# A helical minibinder against a hemerythrin-like protein

A phenylalanine near the target's N terminus stands out at this site, its ring lying between two helices of the binder. The target is the hemerythrin-like iron-binding protein of Magnetospirillum magnetotacticum, and the binder is a 93-residue miniprotein. All structures and binding changes described here are computational predictions, not experimental observations.

Target sequence: MIDEQHRRLFALAGRLTLDASANDKDEAGGEAVLADLLDYTHSHFRDEEEFMRLIQYPGLRVHQQAHASIFAGVDQLLARMRTVDRQIMRREIGYFISEWLVRHVLHDDLQYTRYIRDQVMP

Starting binder: SFKKIIKKLKKLASKDDDKEFAKLMMEAAENLDEADVDELEELMEVLEKYYERVKNEDEPDEEEFIGIMIFIIIVQMMIQTKLQQELMKKVMS

Modelled complex:
Amino acid sequence: MIDEQHRRLFALAGRLTLDASANDKDEAGGEAVLADLLDYTHSHFRDEEEFMRLIQYPGLRVHQQAHASIFAGVDQLLARMRTVDRQIMRREIGYFISEWLVRHVLHDDLQYTRYIRDQVMP
Amino acid sequence: SFKKIIKKLKKLASKDDDKEFAKLMMEAAENLDEADVDELEELMEVLEKYYERVKNEDEPDEEEFIGIMIFIIIVQMMIQTKLQQELMKKVMS
């Protein structure tokens, strides 16, 4: 079941992708998206680690280290938001999401889902 | 249906039509509860190709890039959740 946070994030992602032209530049969405995405990912990372512990996933510690590094990067990004121009900050938010969140998802989480799949299918 | 949406997305990934792609992604999002893991993984493959193309552009549109990244993150987390649910069912049976 998809909750309200998922629906909000999907709607925002669709608007950002669909409105690639100059629409909503002032309030678009990097900073607002980051806050919603970080809240969602924080909850997900916590639940993920709990399940990894339950099934004794061998990669739990590495996964926890990746999550900790991501949130340390968030703290650094938030500190910089007080001192840099909004246009520069939007670009930095995009690079942070790409280099930390997407990279983690496409690498570490993929290894984890392969592990689960091997457990489900002999 | 979700299968038809994936078919259309695969076709668009070769045509470079970003606006129609986003519309189809919104349709996919409305039907994600119906998708199985294999269908979600097919969707992820399309999203990865699209992500890599946008990432490698000389001056990618930042909003489009962020939007695609959000889709990737959420779809992967849904795959993970469904697989975790499947594992729990197997262990409990």
């Amino acid at each position: 079941m998809i909750d309200e946070q998922h629906r909000r994030l999907f709607a925002l992602a669709g608007r950002l992708t669909l409105d690639a032209s100059a629409n909503d530049k002032d309030e678009a969405g990097g900073e607002a998206v980051l806050a919603d995405l970080l809240d969602y990912t924080h909850s997900h990372f916590r639940d993920e680690e709990e399940f990894m512990r339950l099934i004794q996933y061998p990669g739990l510690r590495v996964h926890q280290q990746a999550h900790a590094s991501i949130f340390a990067g968030v703290d650094q990004l938030l500190a910089r938001m007080r001192t840099v121009d909004r246009q520069i900050m939007r670009r930095e938010i995009g690079y942070f999401i790409s280099e930390w969140l997407v990279r983690h998802v496409l690498h570490d989480d993929l290894q984890y889902t392969r592990y689960i799949r091997d457990q489900v299918m002999p | 249906s979700f299968k038809k949406i994936i078919k259309k997305l695969k076709k668009l990934a070769s045509k470079d039509d970003d606006k129609e792609f986003a519309k189809l992604m919104m349709e996919a999002a409305e039907n994600l509860d119906e998708a199985d893991v294999d269908e979600l993984e097919e969707l992820m493959e399309v999203l990865e190709k699209y992500y890599e193309r946008v990432k490698n552009e000389d001056e990618p549109d930042e909003e489009e890039f962020i939007g695609i990244m959000i889709f990737i993150i959420i779809v992967q987390m849904m795959i993970q959740t469904k697989l975790q649910q499947e594992l729990m069912k197997k262990v409990m049976s």

Binder helix 4 runs the length of the site, from target L16 and R90 at one end to target F51 and V120 at the other. Helix 2 flanks it over the phenylalanine, target F10, while helix 3 faces target S98, L106 and R117. Each variant is built on and compared with the working design, the best so far, which at first is the starting binder.

## The F10 patch and the polar rim

M26Y+I74V leaves predicted affinity about the same. On helix 2, M26 lies against target F10, A11 and G14, whereas the tyrosine keeps only A11. On helix 4, the smaller V74 retains target L9 and F10 and adds H6. Losses and gains around this patch may offset each other, and neither mutation is kept.

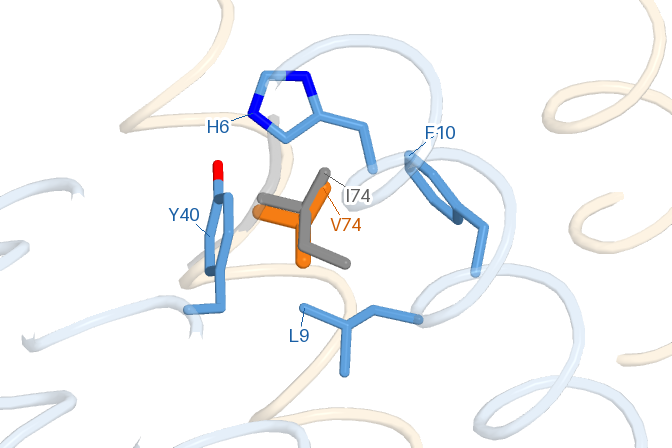
Binder I74V beside target H6, L9, F10 and Y40, with the old side chain in gray, the new one in orange and target residues in blue. Only one of the repeated predictions is pictured each time, with dashes for its possible hydrogen bonds; the discussion ignores those that don't recur across predictions.

E63Y+M69S is computed to be roughly neutral. Early in helix 4, Y63 stays against target L16 and replaces the salt bridge to target R90 with packing and a hydrogen bond. M69 spans target G94, I97, S98 and V102, but serine reaches only S98. Either that loss costs little or the tyrosine compensates for it.

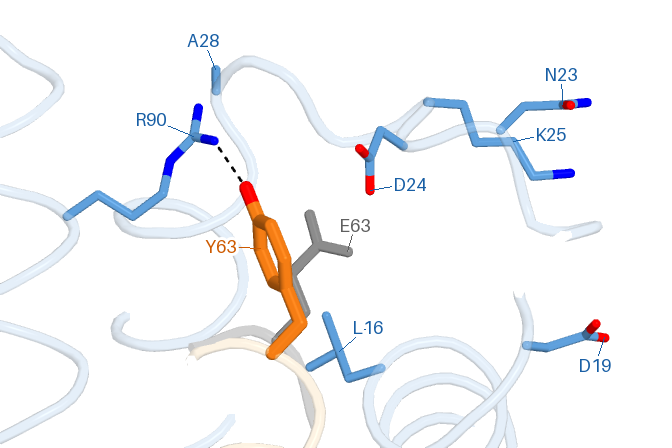
Binder E63Y among target residues including L16, N23 and R90.

With K23E+D61N, predicted binding hardly moves. Position 23 on helix 2 only grazes target L18 with either charge. In the loop before helix 4, N61 gives up the aspartate's contact with target A20. Both positions are peripheral, which may explain the tolerance.

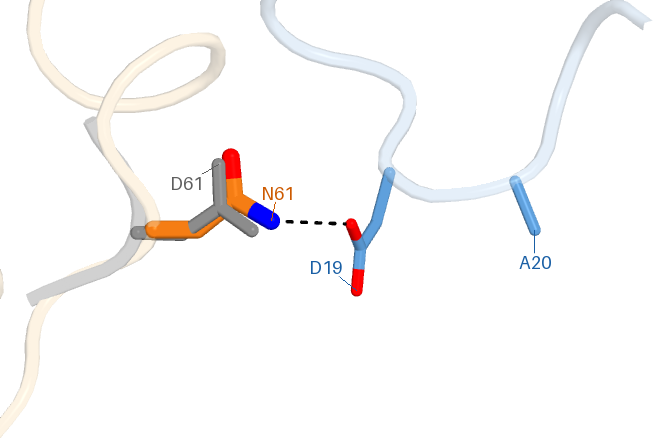
Binder D61N near target D19 and A20.

K19N+E41Q also makes no clear difference to predicted affinity. N19 settles against target L18, which the lysine only brushes. On helix 3, Q41 turns a salt bridge with target R117 into a hydrogen bond, so a neutral polar partner may suffice there.

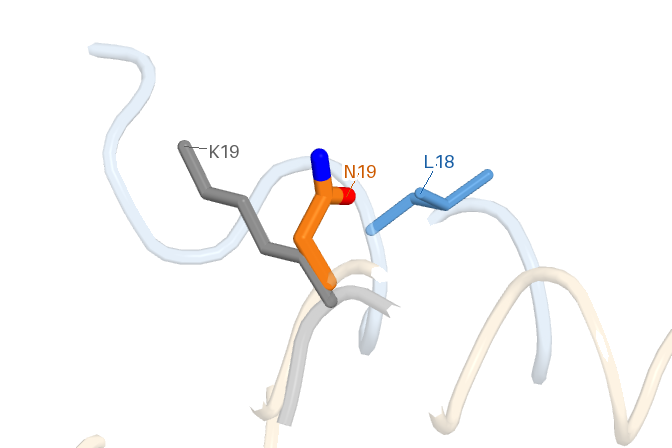
Binder K19N next to target L18.

## Along helix 4 and its flanks

Y51V+Q80H is predicted to leave binding essentially unchanged. On helix 3, valine loses the tyrosine's hydrogen bond to target S98 and its packing against V102. On helix 4, Q80 hydrogen-bonds to target H44 and E48, while histidine bonds to target E48, T113 and the D109 backbone. This rearranged polar network may make up for the missing tyrosine.

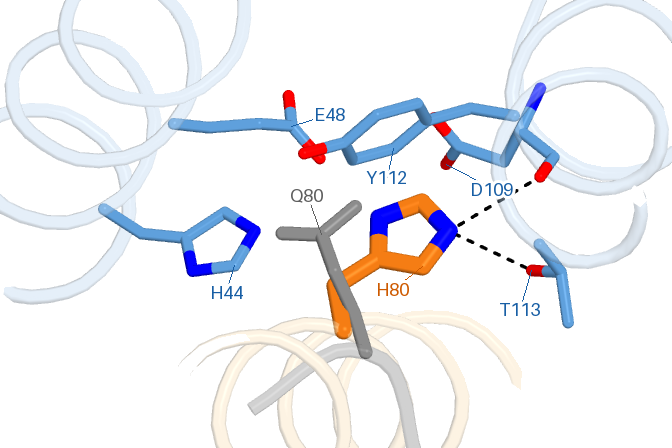
Binder Q80H with target H44, E48, D109, Y112 and T113.

L83D+Q84R is predicted to impair binding. Late in helix 4, L83 rests on target T113 and I116. Aspartate leaves T113 and pairs with target R117, but binder D38 loses its own salt bridge to that arginine. R84 keeps target F51 while losing the glutamine's packing and hydrogen bond with target Y112. The new charge pair seems merely to replace an old one, at the expense of a good fit.

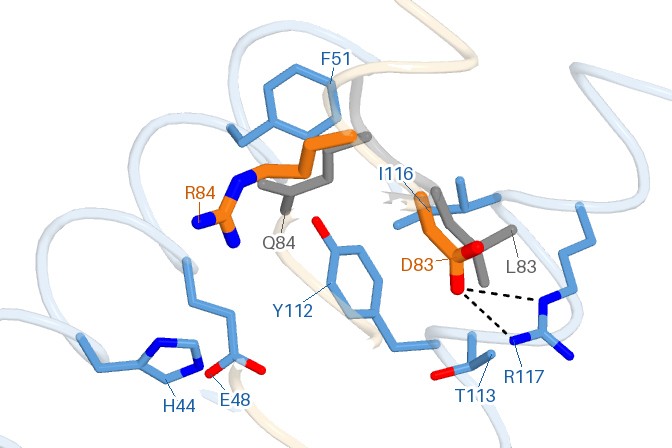
Binder Q84R and L83D facing target residues including F51, Y112, T113, I116 and R117.

For D61A+E86D, predicted affinity holds steady. Alanine loosens the loop's contact with target A20, and near the end of helix 4, D86 touches target V120 as the glutamate does. The starting binder remains the working design.

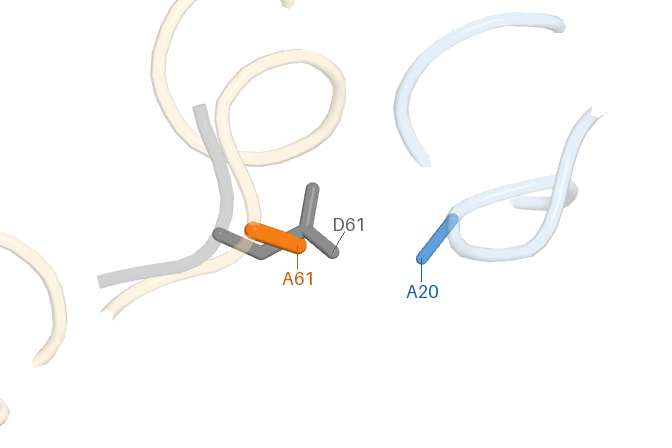
Binder D61A beside target A20.

I74A+E86M is predicted to improve binding. Despite its size, A74 still meets target L9 and F10, and nearby binder I70 and F71 pick up target L12 and T17, respectively, although some other contacts lapse. M86 keeps target V120 and adds M121. Methionine plausibly suits these nonpolar neighbors better than glutamate does, and alanine may let the helix settle differently, but the two effects cannot be separated. Both mutations enter the working design.

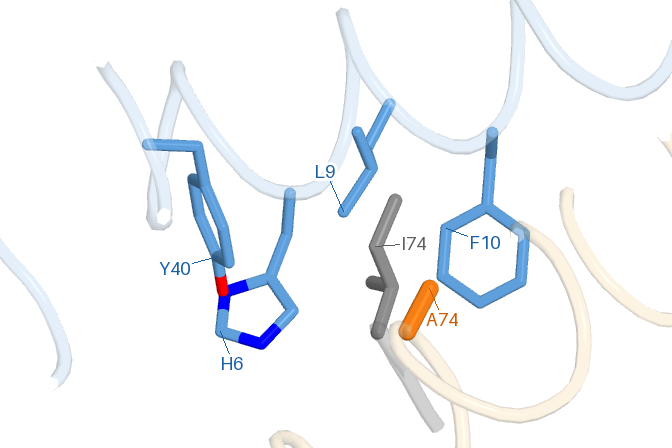
Binder I74A with target H6, L9, F10 and Y40.

## The target's C-terminal helices

Predicted affinity decreases with M44R+L83Q. On helix 3, R44 lies against target L106, which methionine scarcely reaches. L83 now contacts target T113, I116 and R117, and glutamine drops R117. Both mutations bring polar groups up to nonpolar side chains, where the cost of shedding water may go unrepaid.

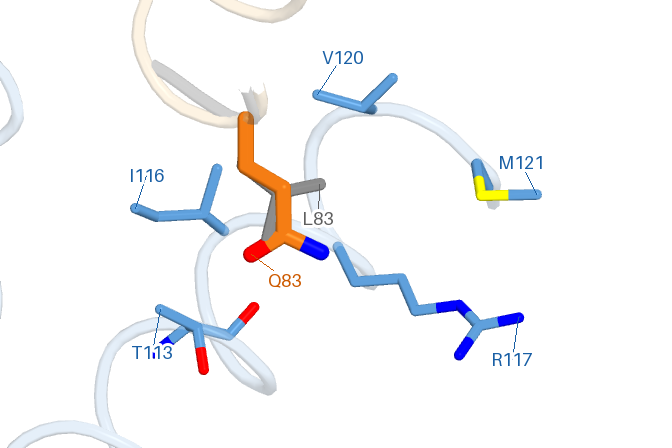
Binder L83Q with target T113, I116, R117, V120 and M121.

K19A+Q76K is computed to be unfavorable. Position 19 stays at the fringe of target L18. In the middle of helix 4, Q76 contacts target V105 and D109 and hydrogen-bonds to T113, while lysine retains only V105. It forms no salt bridge with the nearby aspartate, and the lost glutamine contacts are the likelier cause.

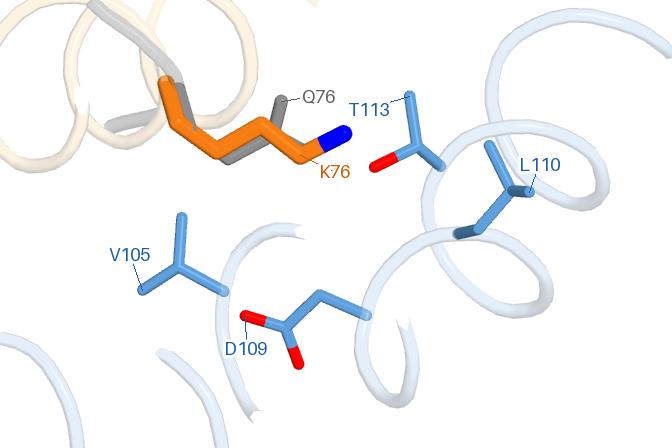
Binder Q76K with target V105, D109, L110 and T113.

With Q84D+L87Q, predicted affinity decreases sharply. D84 remains on target F51 but loses Y112, hydrogen bond included. L87 sits among target I55, I116 and V120, whereas glutamine keeps only I116 of these and shifts toward M121. Putting a charge and an amide against this largely hydrophobic surface probably compounds the lost packing.

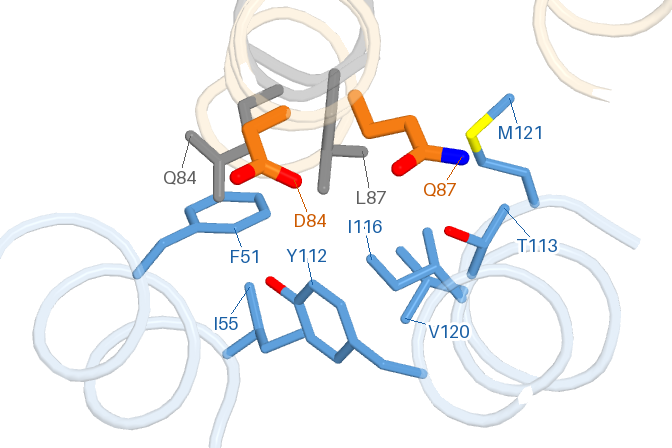
Binder L87Q and Q84D against target residues including F51, I55, Y112, I116 and V120.

A29E+L83M is predicted to impair binding. On helix 2, E29 preserves the alanine's contact with target F10 and gains a salt bridge to target R7. M83 holds target I116 and R117 but lets go of T113. Leucine's branched shape may matter beyond its hydrophobicity, or a carboxylate may be costly beside the phenylalanine ring.

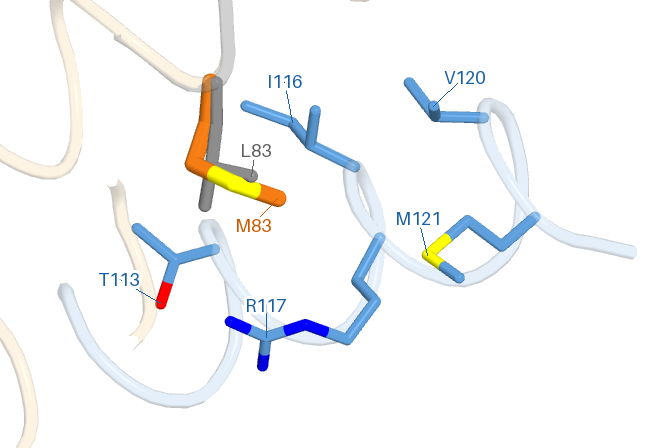
Binder L83M with target T113, I116, R117, V120 and M121.

I72F+L87D is computed to be strongly unfavorable. In the middle of helix 4, F72 keeps target L106 and adds V102. D87, however, loses target I55 and I116, leaving only V120. The added ring could contribute to the penalty, but another large drop with a polar residue at 87 points to the loss of leucine.

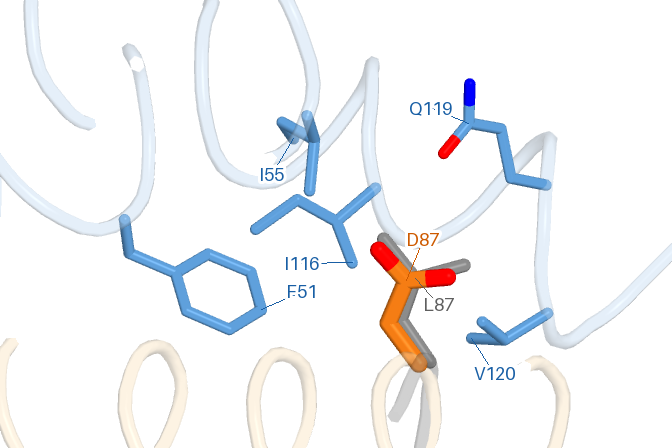
Binder L87D with target F51, I55, I116, Q119 and V120.

## Helix 2 and the first half of helix 4

Predicted affinity increases with A22F+E63Q. On helix 2, F22 offers a larger nonpolar surface to the alanine's partners, target T17 and L18. In the working design, E63 touches target L16 and A20 without its earlier salt bridge, and glutamine keeps L16 while reaching target A22 and N23. Fuller packing, removal of an unpaired charge, or both may account for the gain. The pair is carried forward alongside I74A+E86M.

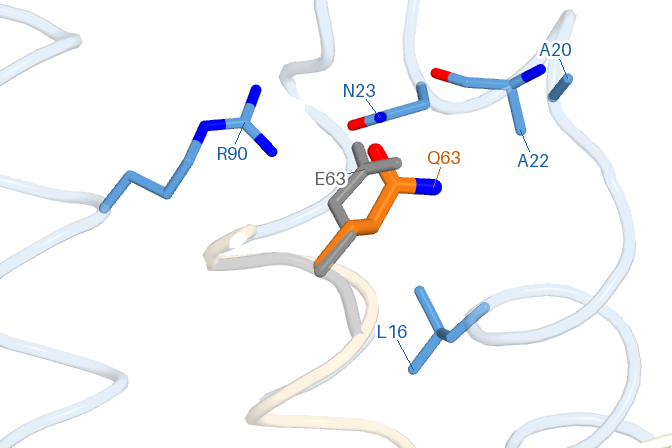
Binder E63Q with target L16, A20, A22, N23 and R90.

F71A+K90L is predicted to impair binding. The F71 ring on helix 4 covers target F10 and A13, and alanine keeps only F10. At the far end of that helix, L90 cannot make the lysine's hydrogen bond to the backbone of target Q119. Either loss could explain the result.

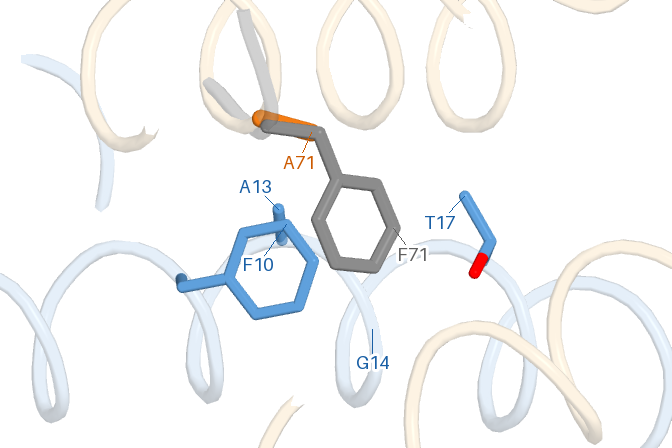
Binder F71A with target F10, A13, G14 and T17.

E62S+A74E has little effect on predicted affinity. At the start of helix 4, serine gives up packing against target R90 and a salt bridge with R91. E74 contacts target H6 in place of L9 and F10, perhaps keeping its charge clear of the nonpolar patch. New contacts from helix 3 to target L106 and R117 may compensate. The working design stays as it is.

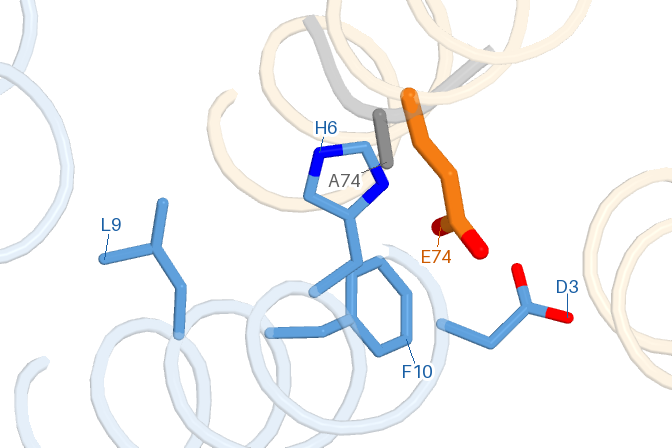
Binder A74E with target D3, H6, L9 and F10.

K23R+D61V is computed to be unfavorable. R23 loses the lysine's faint contact with target L18, and loop position 61 has no stable partner before or after. Packing shifts elsewhere, with binder M26 leaving target G14 and binder L32 leaving target F10, but contacts at the mutated positions do not explain the outcome.

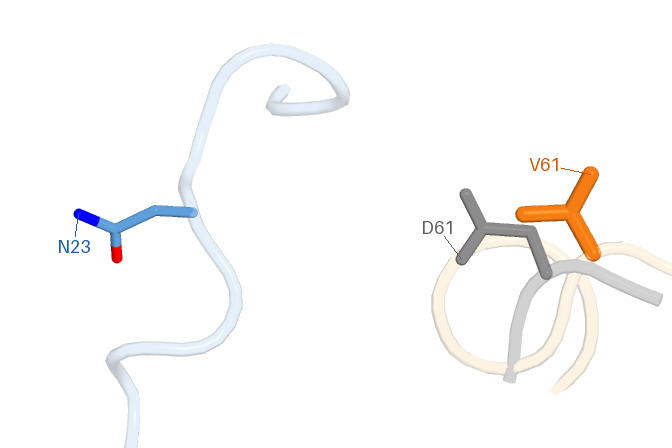
Binder D61V near target N23.

With F65K+I79T, predicted affinity decreases. On helix 4, F65 rests against target S98 and I79 against target T113, and neither replacement holds a lasting contact. Binder Y51 also loses target S98 and V102, and binder K55 its salt bridge to target E99. The larger nonpolar side chains may both cover the target and help position helix 3.

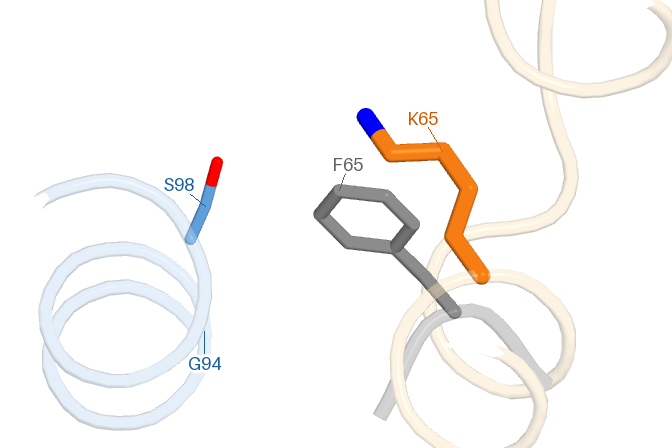
Binder F65K beside target G94 and S98.

## The interface as a whole

The best design overall carries A22F+E63Q+I74A+E86M. It is predicted to bind better than the starting binder, and its interface is modelled with confidence.

Final binder: SFKKIIKKLKKLASKDDDKEFFKLMMEAAENLDEADVDELEELMEVLEKYYERVKNEDEPDEQEFIGIMIFIIAVQMMIQTKLQQMLMKKVMS

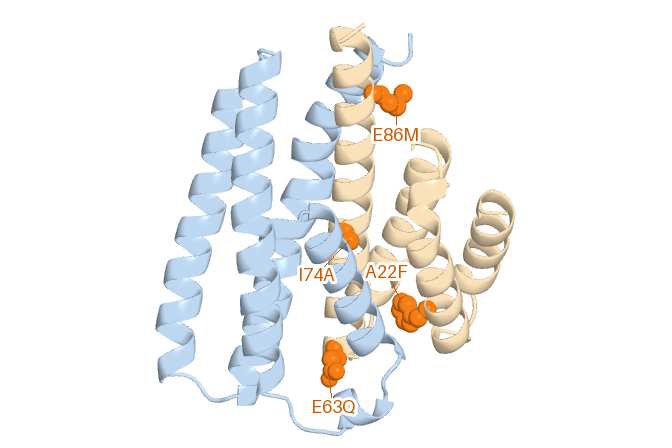
The final complex, with the target in pale blue, the binder in pale orange and the side chains that differ from the start as orange spheres.

The predictions favor a long, mostly nonpolar helical face along this target. Binder I66, M69, I70, I73 and M77 line its center, though only M69 is varied among them. The strongest evidence is for leucine at 87, against target I55, I116 and V120, and at 83, against target T113, I116 and R117. Both variants with a polar residue at 87 fall steeply in predicted affinity, and every variant that replaces L83 is unfavorable, even with methionine. Because all mutations come in pairs, these assignments remain inferences.

The models also favor keeping glutamine at binder positions 76 and 84, near target D109 and Y112, respectively, over the charged replacements tried. With less certainty, they support aromatic rings at binder 65 and 71, a nonpolar side chain at 79 and a hydrogen-bond donor at 90. The computed gains come with a small residue at 74 together with methionine at 86, and an aromatic residue at 22 together with a neutral amide at 63, although 63 and 74 tolerate other chemistry.

What the predictions disfavor is trading fitted hydrophobic packing or an established hydrogen bond for charge. The salt bridges made by binder D83 and E29 both appear in unfavorable variants, while those made by E41 and E62 are lost in variants with little change in predicted binding.